Scientist: Which surface of the target are we looking at? The protein is a putative natural product biosynthesis protein from Pseudomonas, paired with a 64-residue minibinder.

Target: MRKAEYRAGKGLQLHRHTLFDLCPELLKLDDAQGDKLFRDFIRHFNYRGRVFDWTQHLKLYRWLEQSAYAEALEDEHLEAVMAAAVSLWCEKDRSNYRGVALVHRNSSTMMLGWKAVGSPARSGLEVLPSEFELSLSSDFAFCRVSSRGYPLPQNFKALN

Starting binder: MFRKNPFDYTREELLVRLKRDVEYLGNDIEHLENSSDEEDKKLYIMSIEKILDEIDIVIEKLRA

Folding the sequences together gives this model.
């Protein structure tokens, strides 16, 4: 079994897995099990290696709205990319903030994510009805939160 | 609606994820080795760095 097990184009498998494992709803956009969508995404964002952070699904969604995929986008896709982004933030963020709040200008939902605090069982995401009348200069806005409680912080930052 | 955190893995799932990440690491190293395009090399190096970060997180969770 020589190089038959080596498949050209199989690189970047973690990024592909992270993209679709966290957001399987995206697979519905692509008849090729996500391979075409992934290649299209990488081609548009293969830029100096600085794209792949907690916001990657948000940047993907921004691009999808301007792509041939735009007509297939549904509310479930938007909610899923927001949940994936918040989940990545909670998993990878090393600051003293305990959570993050994320909104989209056209979404009826707000995502709140919480890091584990002394116990992994306390980490989680809350999906709430969006009641914010934000002056959004961008499609997405977020705010880091120091403690679990209400009211939410007022200083949402636009995603650049 | 309340959505469960997708990173809430059991110990068995963490081990599966670790084995998968090791496989992905090997594949990216092979692509880096075989690439002649300098931009592709940068992309694979970045991917390798992210896999190592992922493995660190998985090991931290297994250690707990």
């Amino acid at each position: 079994m020589r190089k038959a097990e080596y498949r050209a184009g199989k690189g970047l498998q973690l990024h592909r897995h992270t993209l679709f494992d966290l957001c399987p709803e995206l697979l519905k956009l692509d008849d090729a099990q996500g391979d075409k969508l992934f290649r299209d995404f990488i081609r548009h964002f293969n830029y100096r290696g600085r794209v792949f952070d907690w916001t990657q699904h948000l940047k993907l969604y921004r691009w999808l709205e301007q792509s041939a995929y735009a007509e297939a986008l549904e509310d479930e896709h938007l909610e899923a990319v927001m949940a994936a982004a918040v989940s990545l933030w909670c998993e990878k963020d090393r600051s003293n903030y305990r959570g993050v709040a994320l909104v989209h200008r056209n979404s009826s939902t707000m995502m709140l994510g919480w890091k584990a605090v002394g116990s992994p069982a306390r980490s989680g995401l809350e999906v709430l009805p969006s009641e914010f009348e934000l002056s959004l200069s961008s499609d997405f806005a977020f705010c880091r939160v120091s403690s679990r409680g209400y009211p939410l912080p007022q200083n949402f930052k636009a995603l650049n | 609606m309340f959505r469960k955190n997708p990173f809430d893995y059991t110990r068995e799932e963490l081990l599966v994820r670790l084995k998968r990440d090791v496989e992905y690491l090997g594949n990216d190293i092979e692509h880096l080795e075989n690439s002649s395009d300098e931009e592709d090399k940068k992309l694979y190096i970045m991917s390798i760095e992210k896999i190592l970060d992922e493995i660190d997180i998985v090991i931290e969770k297994l250690r707990a």

Colleague: The surface combines helices, loops and a short strand, with hydrophobic side chains among charged ones. The starting binder has no reliable placement there. All structures and outcomes here are computed predictions, untested by experiment. Each round is compared with the baseline, the best design so far.

Scientist: What does F7L do in the binder's loop?

Colleague: F7 has no dependable contacts to begin with. Predicted binding is essentially unchanged, so the baseline stays. Leucine alone does not settle the binder into a position.

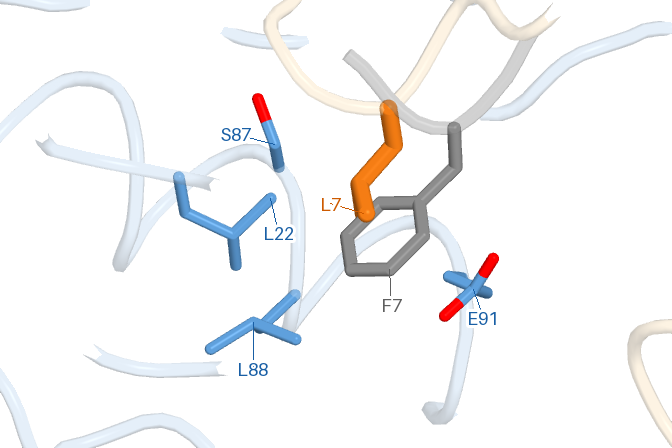
F7L with target L22, S87, L88 and E91, showing the old side chain in gray, the new in orange and target residues in blue. Here and below, any dashes link polar atoms that lie close in one sampled model; the description keeps to bonds found in a majority of the models.

Scientist: And F7L together with K4Y, H31A and E60R?

Colleague: None of the old residues has an identifiable partner. Predicted affinity rises sharply, and this becomes the baseline. L7 now nestles against target L22, S87, L88 and E91, while Y4, on the binder's strand, rests against target R122. In the helices, A31 grazes target G11 and R60 sits near the similarly charged target R94. Leucine burial and tyrosine stacking may cooperate, but no single change can take the credit.

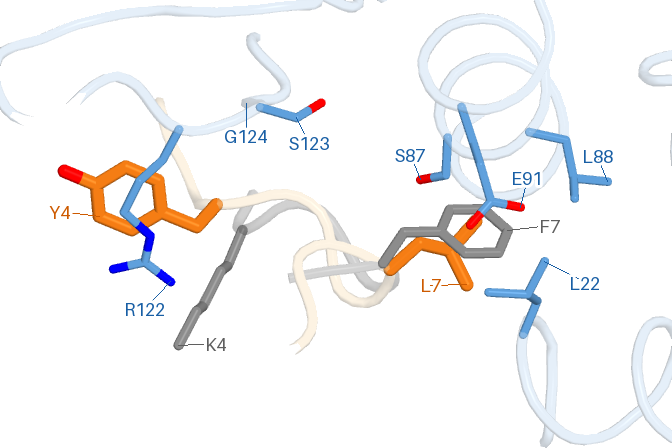
F7L and K4Y with target L22, S87, L88, E91 and R122.

Scientist: What about P6V?

Colleague: This loop proline only brushes target L22 and S87. Predicted binding is greatly reduced. The binder loses its defined placement, perhaps because proline's rigid ring shapes the loop in a way valine cannot.

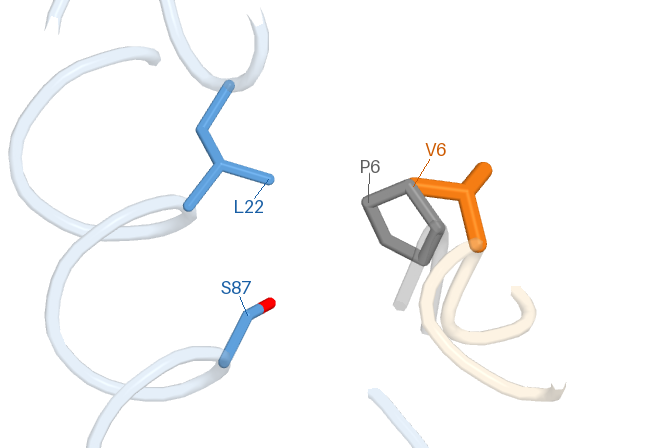
P6V beside target L22 and S87.

Scientist: How do F2P and R20K fare?

Colleague: F2, in the strand, covers target V117 and G124; R20, in the first helix, hydrogen-bonds to target H17. The pair is expected to hurt badly, and no reliable arrangement remains. Proline suits strands poorly and lysine has fewer hydrogen-bonding options than arginine, so either could contribute.

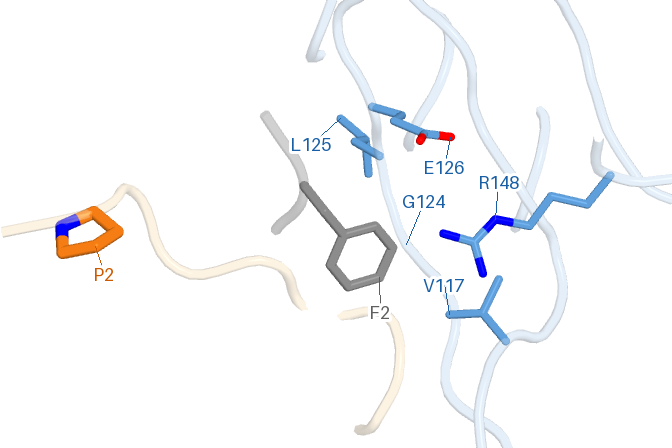
F2P, laid onto the earlier pose, with target V117, G124 and E126.

Scientist: Suppose the change is just F2Y?

Colleague: Again it replaces the ring lying on target V117 and G124. Predicted affinity falls steeply. Y2 meets target G124, E126 and R148 but leaves V117. The added hydroxyl may draw the ring away from that hydrophobic contact toward polar neighbours.

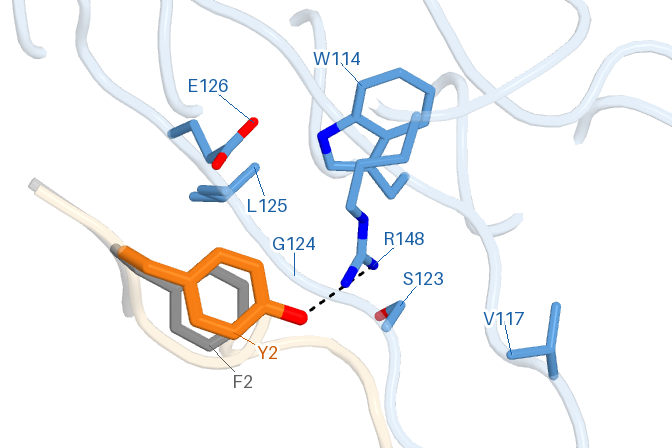
F2Y among target V117, G124, E126 and R148.

Scientist: What happens with V16E in the first helix?

Colleague: V16 has no lasting contact with the target. Predicted binding is improved, and the change joins the baseline. E16 has no regular partner there either, so the contacts do not explain the gain.

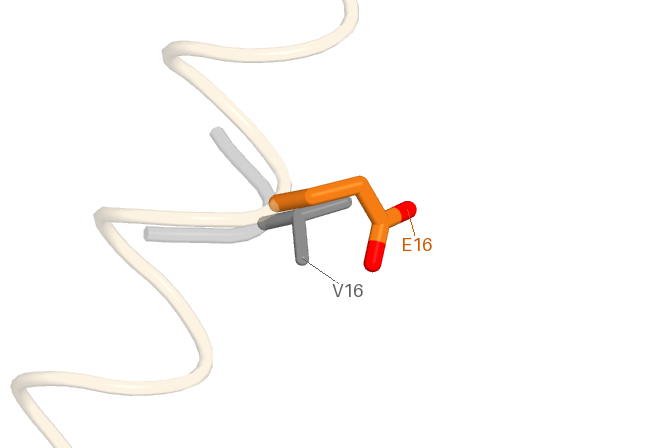
V16E, with no target residue close enough to draw.

Scientist: How about a round of N27D, E30D, S47T and R60F?

Colleague: In the first helix, N27 touches target K10 and hydrogen-bonds to target Q13, while E30 skims that K10. In the second, S47 hydrogen-bonds to target H15 and R60 lies against target R94. The set is predicted to be strongly deleterious. D27 forms a salt bridge with target K10, D30 has no stable partner, and T47 and F60 lean on target H15 and R94. The binder shifts, and its R17 loses a salt bridge to target E91. The new contacts apparently fail to compensate.

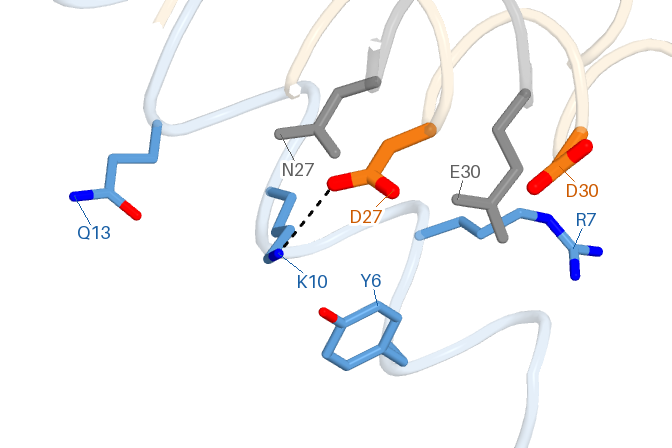
N27D and E30D with target Y6, R7, K10 and Q13.

Scientist: And R3F?

Colleague: R3 lies against target L125, their backbones joined by hydrogen bonding. This is expected to reduce affinity substantially, and the binder's position becomes uncertain. Phenylalanine could make the same backbone bond, which suggests that the side chain matters too.

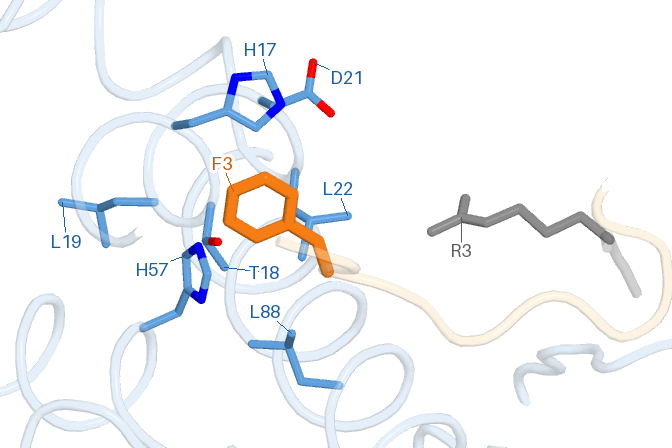
R3F, laid onto the earlier pose, with target H17, D21, L22 and L88.

Scientist: What comes of L7I, D8V, D40L and M46F?

Colleague: L7 occupies the patch around target L22 and L88, and D8 forms a salt bridge with target R122. In the second helix, D40 grazes target R7 and M46 covers target G49 and F52. Predicted affinity drops a long way. The binder moves: I7 just reaches target S123, V8 has no consistent partner, and L40 and F46 meet target Y47 and G49. Binder M1 and F2 lose strand contacts, possibly because the altered loop no longer positions them.

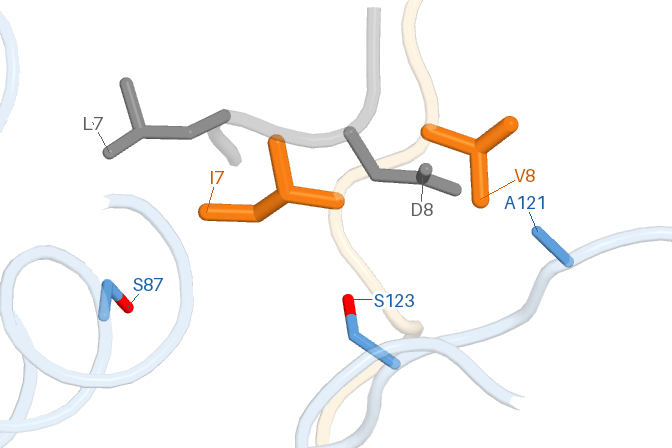
L7I and D8V with target S87, A121 and S123, the old binder laid onto the new pose.

Scientist: Take N5S, L7A, D28L and K42E. What then?

Colleague: N5, in the loop, hydrogen-bonds to target S87 and S123, L7 sits against the target's leucines, and D28 bonds to the backbone of target L12. K42 has no regular partner. Predicted binding is much reduced, with no trustworthy placement left. Shorter loop side chains and the loss of D28's polar group are plausible causes that this round cannot separate.

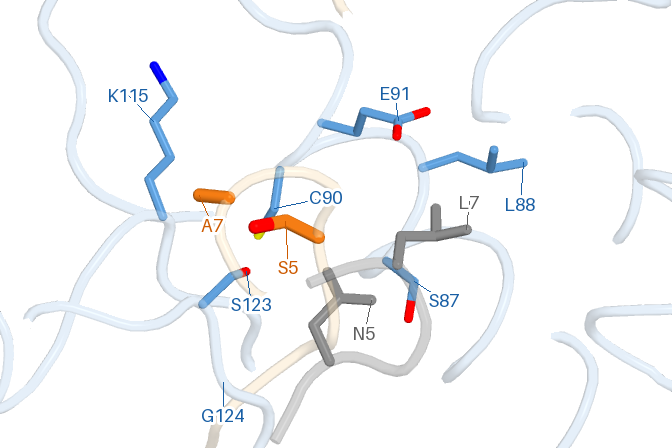
N5S and L7A, laid onto the earlier pose, with target S87, L88, E91 and S123.

Scientist: What does E54K do?

Colleague: E54, in the second helix, rests against target L14. The change is expected to hurt considerably. K54 keeps that contact and forms a salt bridge with target E91, but binder R17 loses its own bridge to E91. Binder N27 and Y44 also lose packing against target Q13 and G11. The lysine may be competing for an acid that already has a partner.

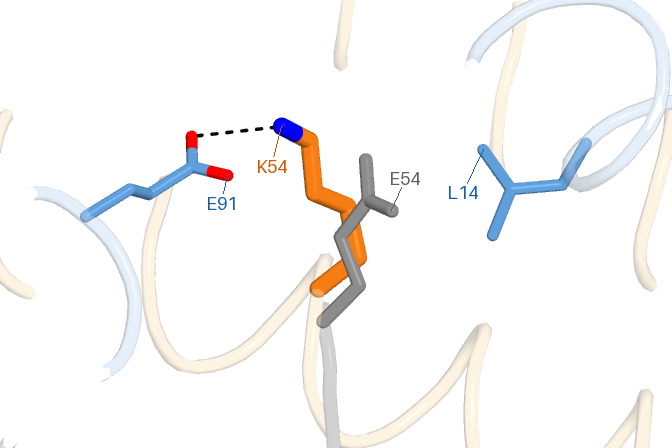
E54K with target L14 and E91.

Scientist: And R3M with Y4F, in the strand?

Colleague: R3 pairs with target L125, and Y4 lies along target R122. Predicted affinity falls heavily, and the binder has no clear position. Losing the arginine's charge, the tyrosine's hydroxyl or both could be responsible.

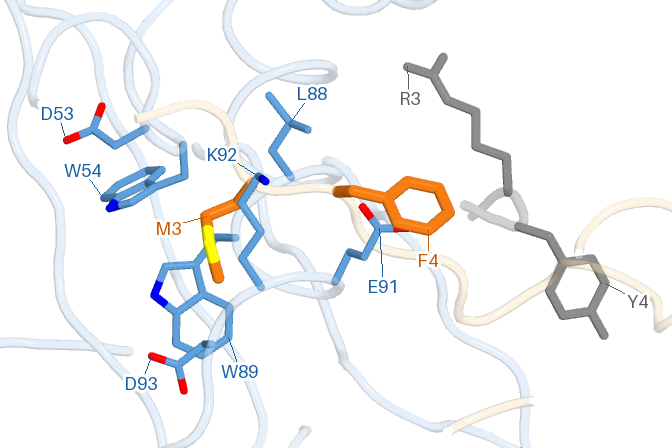
R3M and Y4F, laid onto the earlier pose, with target W54, L88, W89 and E91.

Scientist: How does D8I fare on its own?

Colleague: D8 touches target S123 and pairs its charge with target R122. The change is predicted to be highly deleterious. No dependable placement survives, which suggests that the salt bridge, impossible for isoleucine, helps fasten the loop.

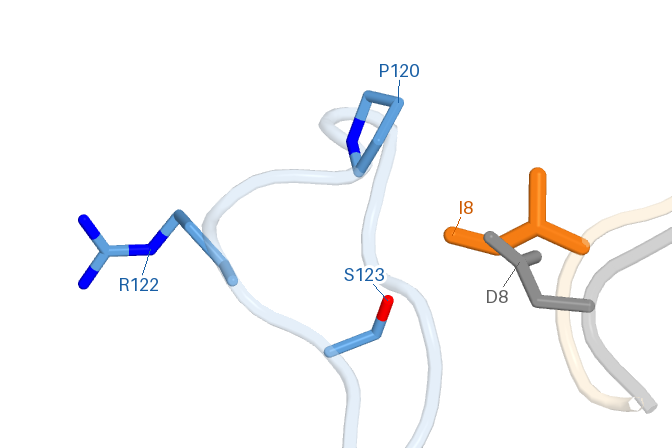
D8I near target P120, R122 and S123.

Scientist: What about F2I, N5S, Y24Q and N27E?

Colleague: F2 covers target V117 and G124, and N5 bonds to target S87 and S123. In the first helix, Y24 lies across target Q13, L14 and H17, with N27 beside target K10 and Q13. Together the changes are expected to reduce affinity greatly. New contacts cannot be reliably assigned. Removing aromatic surface while shortening N5 probably loosens several parts of the interface at once.

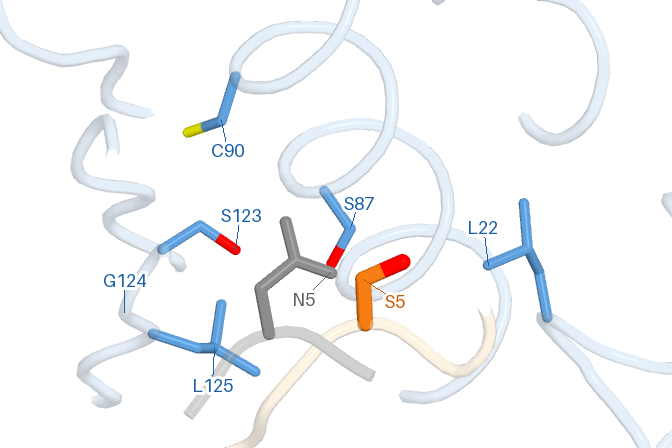
N5S with target S87, S123 and L125.

Scientist: What follows from Y44F and E54D in the second helix?

Colleague: Y44 contacts target G11 and L12, and E54 contacts target L14. The pair is expected to enhance affinity and is carried into the baseline. F44 keeps the tyrosine's partners and adds target A8, a nonpolar setting that may suit a ring without a hydroxyl. D54 leaves target L14 and sits near target E91, an apparently unfavorable pairing of acids. Binder K61 gains contact with that E91, while binder I57 leaves target K92. Neither change is isolated, so the credit stays with the pair.

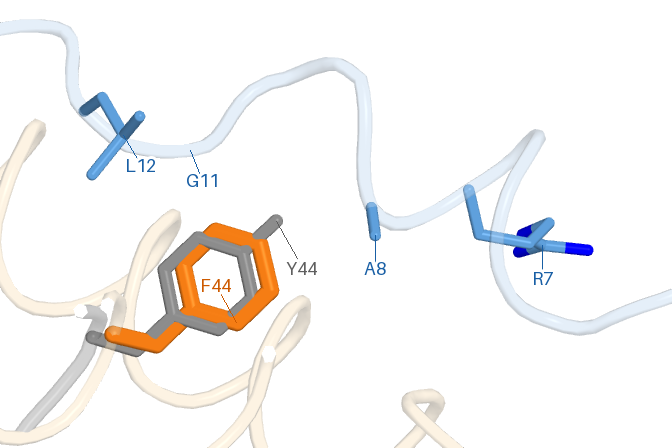
Y44F with target R7, A8, G11 and L12.

Scientist: Y4K and R60E restore starting residues. What is the effect?

Colleague: Y4 rests on target R122, and R60 is near target R94. Predicted binding is sharply reduced. E60 gains a salt bridge with that R94, but K4 only brushes target L125, and binder F2, R3 and N5 lose contacts. The tyrosine may brace the strand, though the changes come together and that remains an inference.

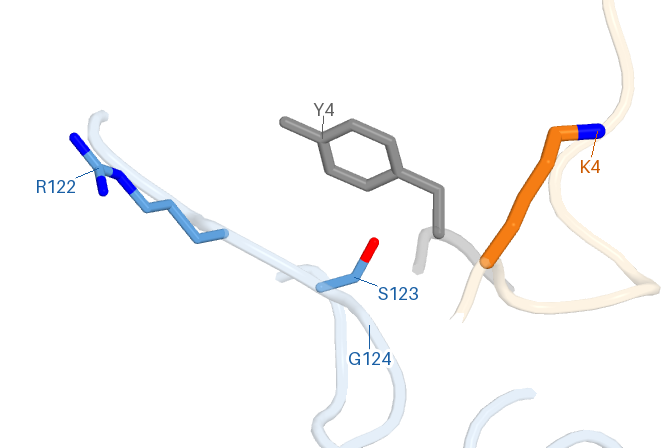
Y4K beside target R122, S123 and G124.

Scientist: And L7I with D8Q?

Colleague: L7 fits against target L22, S87, L88 and E91, while D8 bridges to target R122. There is a large fall in predicted affinity. The binder shifts, I7 finds no lasting partner, and Q8 merely skims target A116 and S123. Binder F2, R3 and Y4 lose packing too, suggesting that the strand depends on the loop's shape, charge or both.

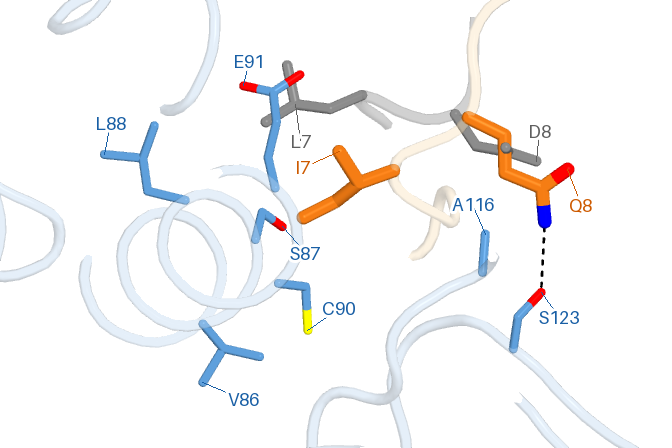
L7I and D8Q with target S87, L88, E91, A116 and S123.

Scientist: How do F2I, L7F, K50E and R60E turn out?

Colleague: F2 now spans target V117, G124 and E126, and L7 holds its usual patch. K50 hydrogen-bonds to the backbone of target F52, and R60 neighbours target R94. This round is expected to hurt severely. I2 makes only glancing contact with target L125 and E126, as E60 does with target R94. F7 keeps leucine's partners and E50 bridges to target K92, yet binder N5 loses hydrogen bonds to target S87 and S123. Those bonds may be worth more than the new charge pair.

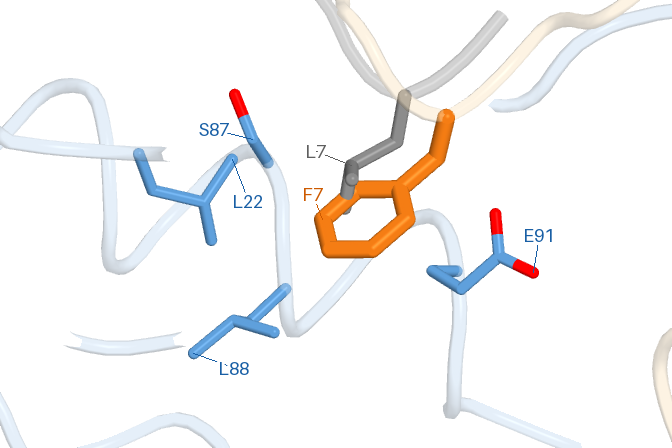
L7F against target L22, S87, L88 and E91.

Scientist: What about D8V and Y9W?

Colleague: D8 has its salt bridge with target R122, and Y9 lightly touches target D21. Predicted binding is far weaker. V8 meets target P120 instead, and W9 grazes target E91. Binder M1 and R3 lose their backbone bonds to target V127 and L125, again consistent with the loop holding the strand in place.

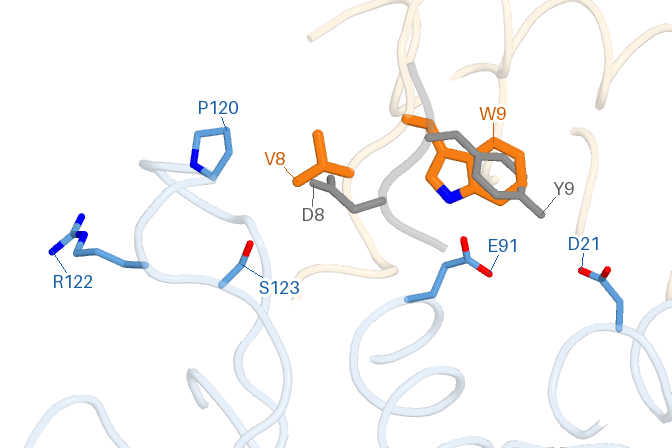
D8V and Y9W with target D21, E91, P120 and R122.

Scientist: Which design comes out best overall?

Colleague: The one carrying K4Y, F7L, V16E, H31A, Y44F, E54D and E60R. Its predicted binding is greatly improved over the start, and its interface is modelled with confidence.

Final binder: MFRYNPLDYTREELLERLKRDVEYLGNDIEALENSSDEEDKKLFIMSIEKILDDIDIVIRKLRA

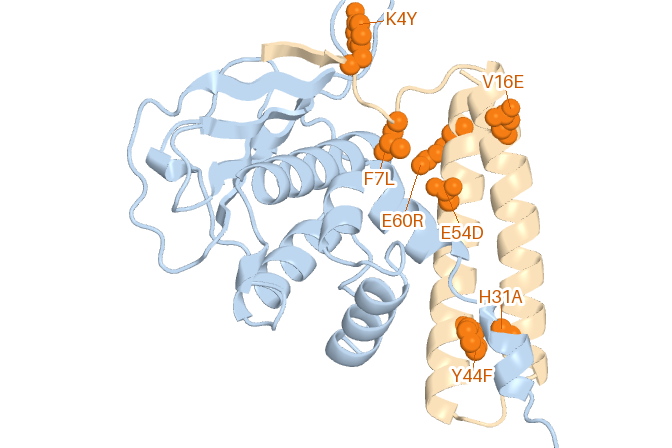
The whole final complex, with the target pale blue, the binder pale orange and side chains that differ from the start as orange spheres.

Scientist: So what does this target want from a binder?

Colleague: The predictions favor a strand whose M1 and R3 pair through the backbone with target V127 and L125. Single changes support phenylalanine at binder position 2, arginine at 3, a rigid proline at 6 and an acidic D8 facing target R122. Combined changes suggest keeping tyrosine at 4, a hydrogen-bonding asparagine at 5 and leucine at 7, against target L22 and L88.

In the helices, the preferred model places aromatic Y24 over target L14 and H17, and nonpolar F44 beside target A8, G11 and L12. Binder R20, D28 and K50 supply hydrogen bonds, and binder R17 pairs with target E91, though their separate contributions are unresolved. Glutamate is favored at binder position 16 without a steady contact.

The predictions disfavor a hydroxyl on the ring at position 2, a hydrophobic residue at 8 and lysine at 54. They also argue against gaining a salt bridge at the cost of existing contacts, especially those of the strand and loop.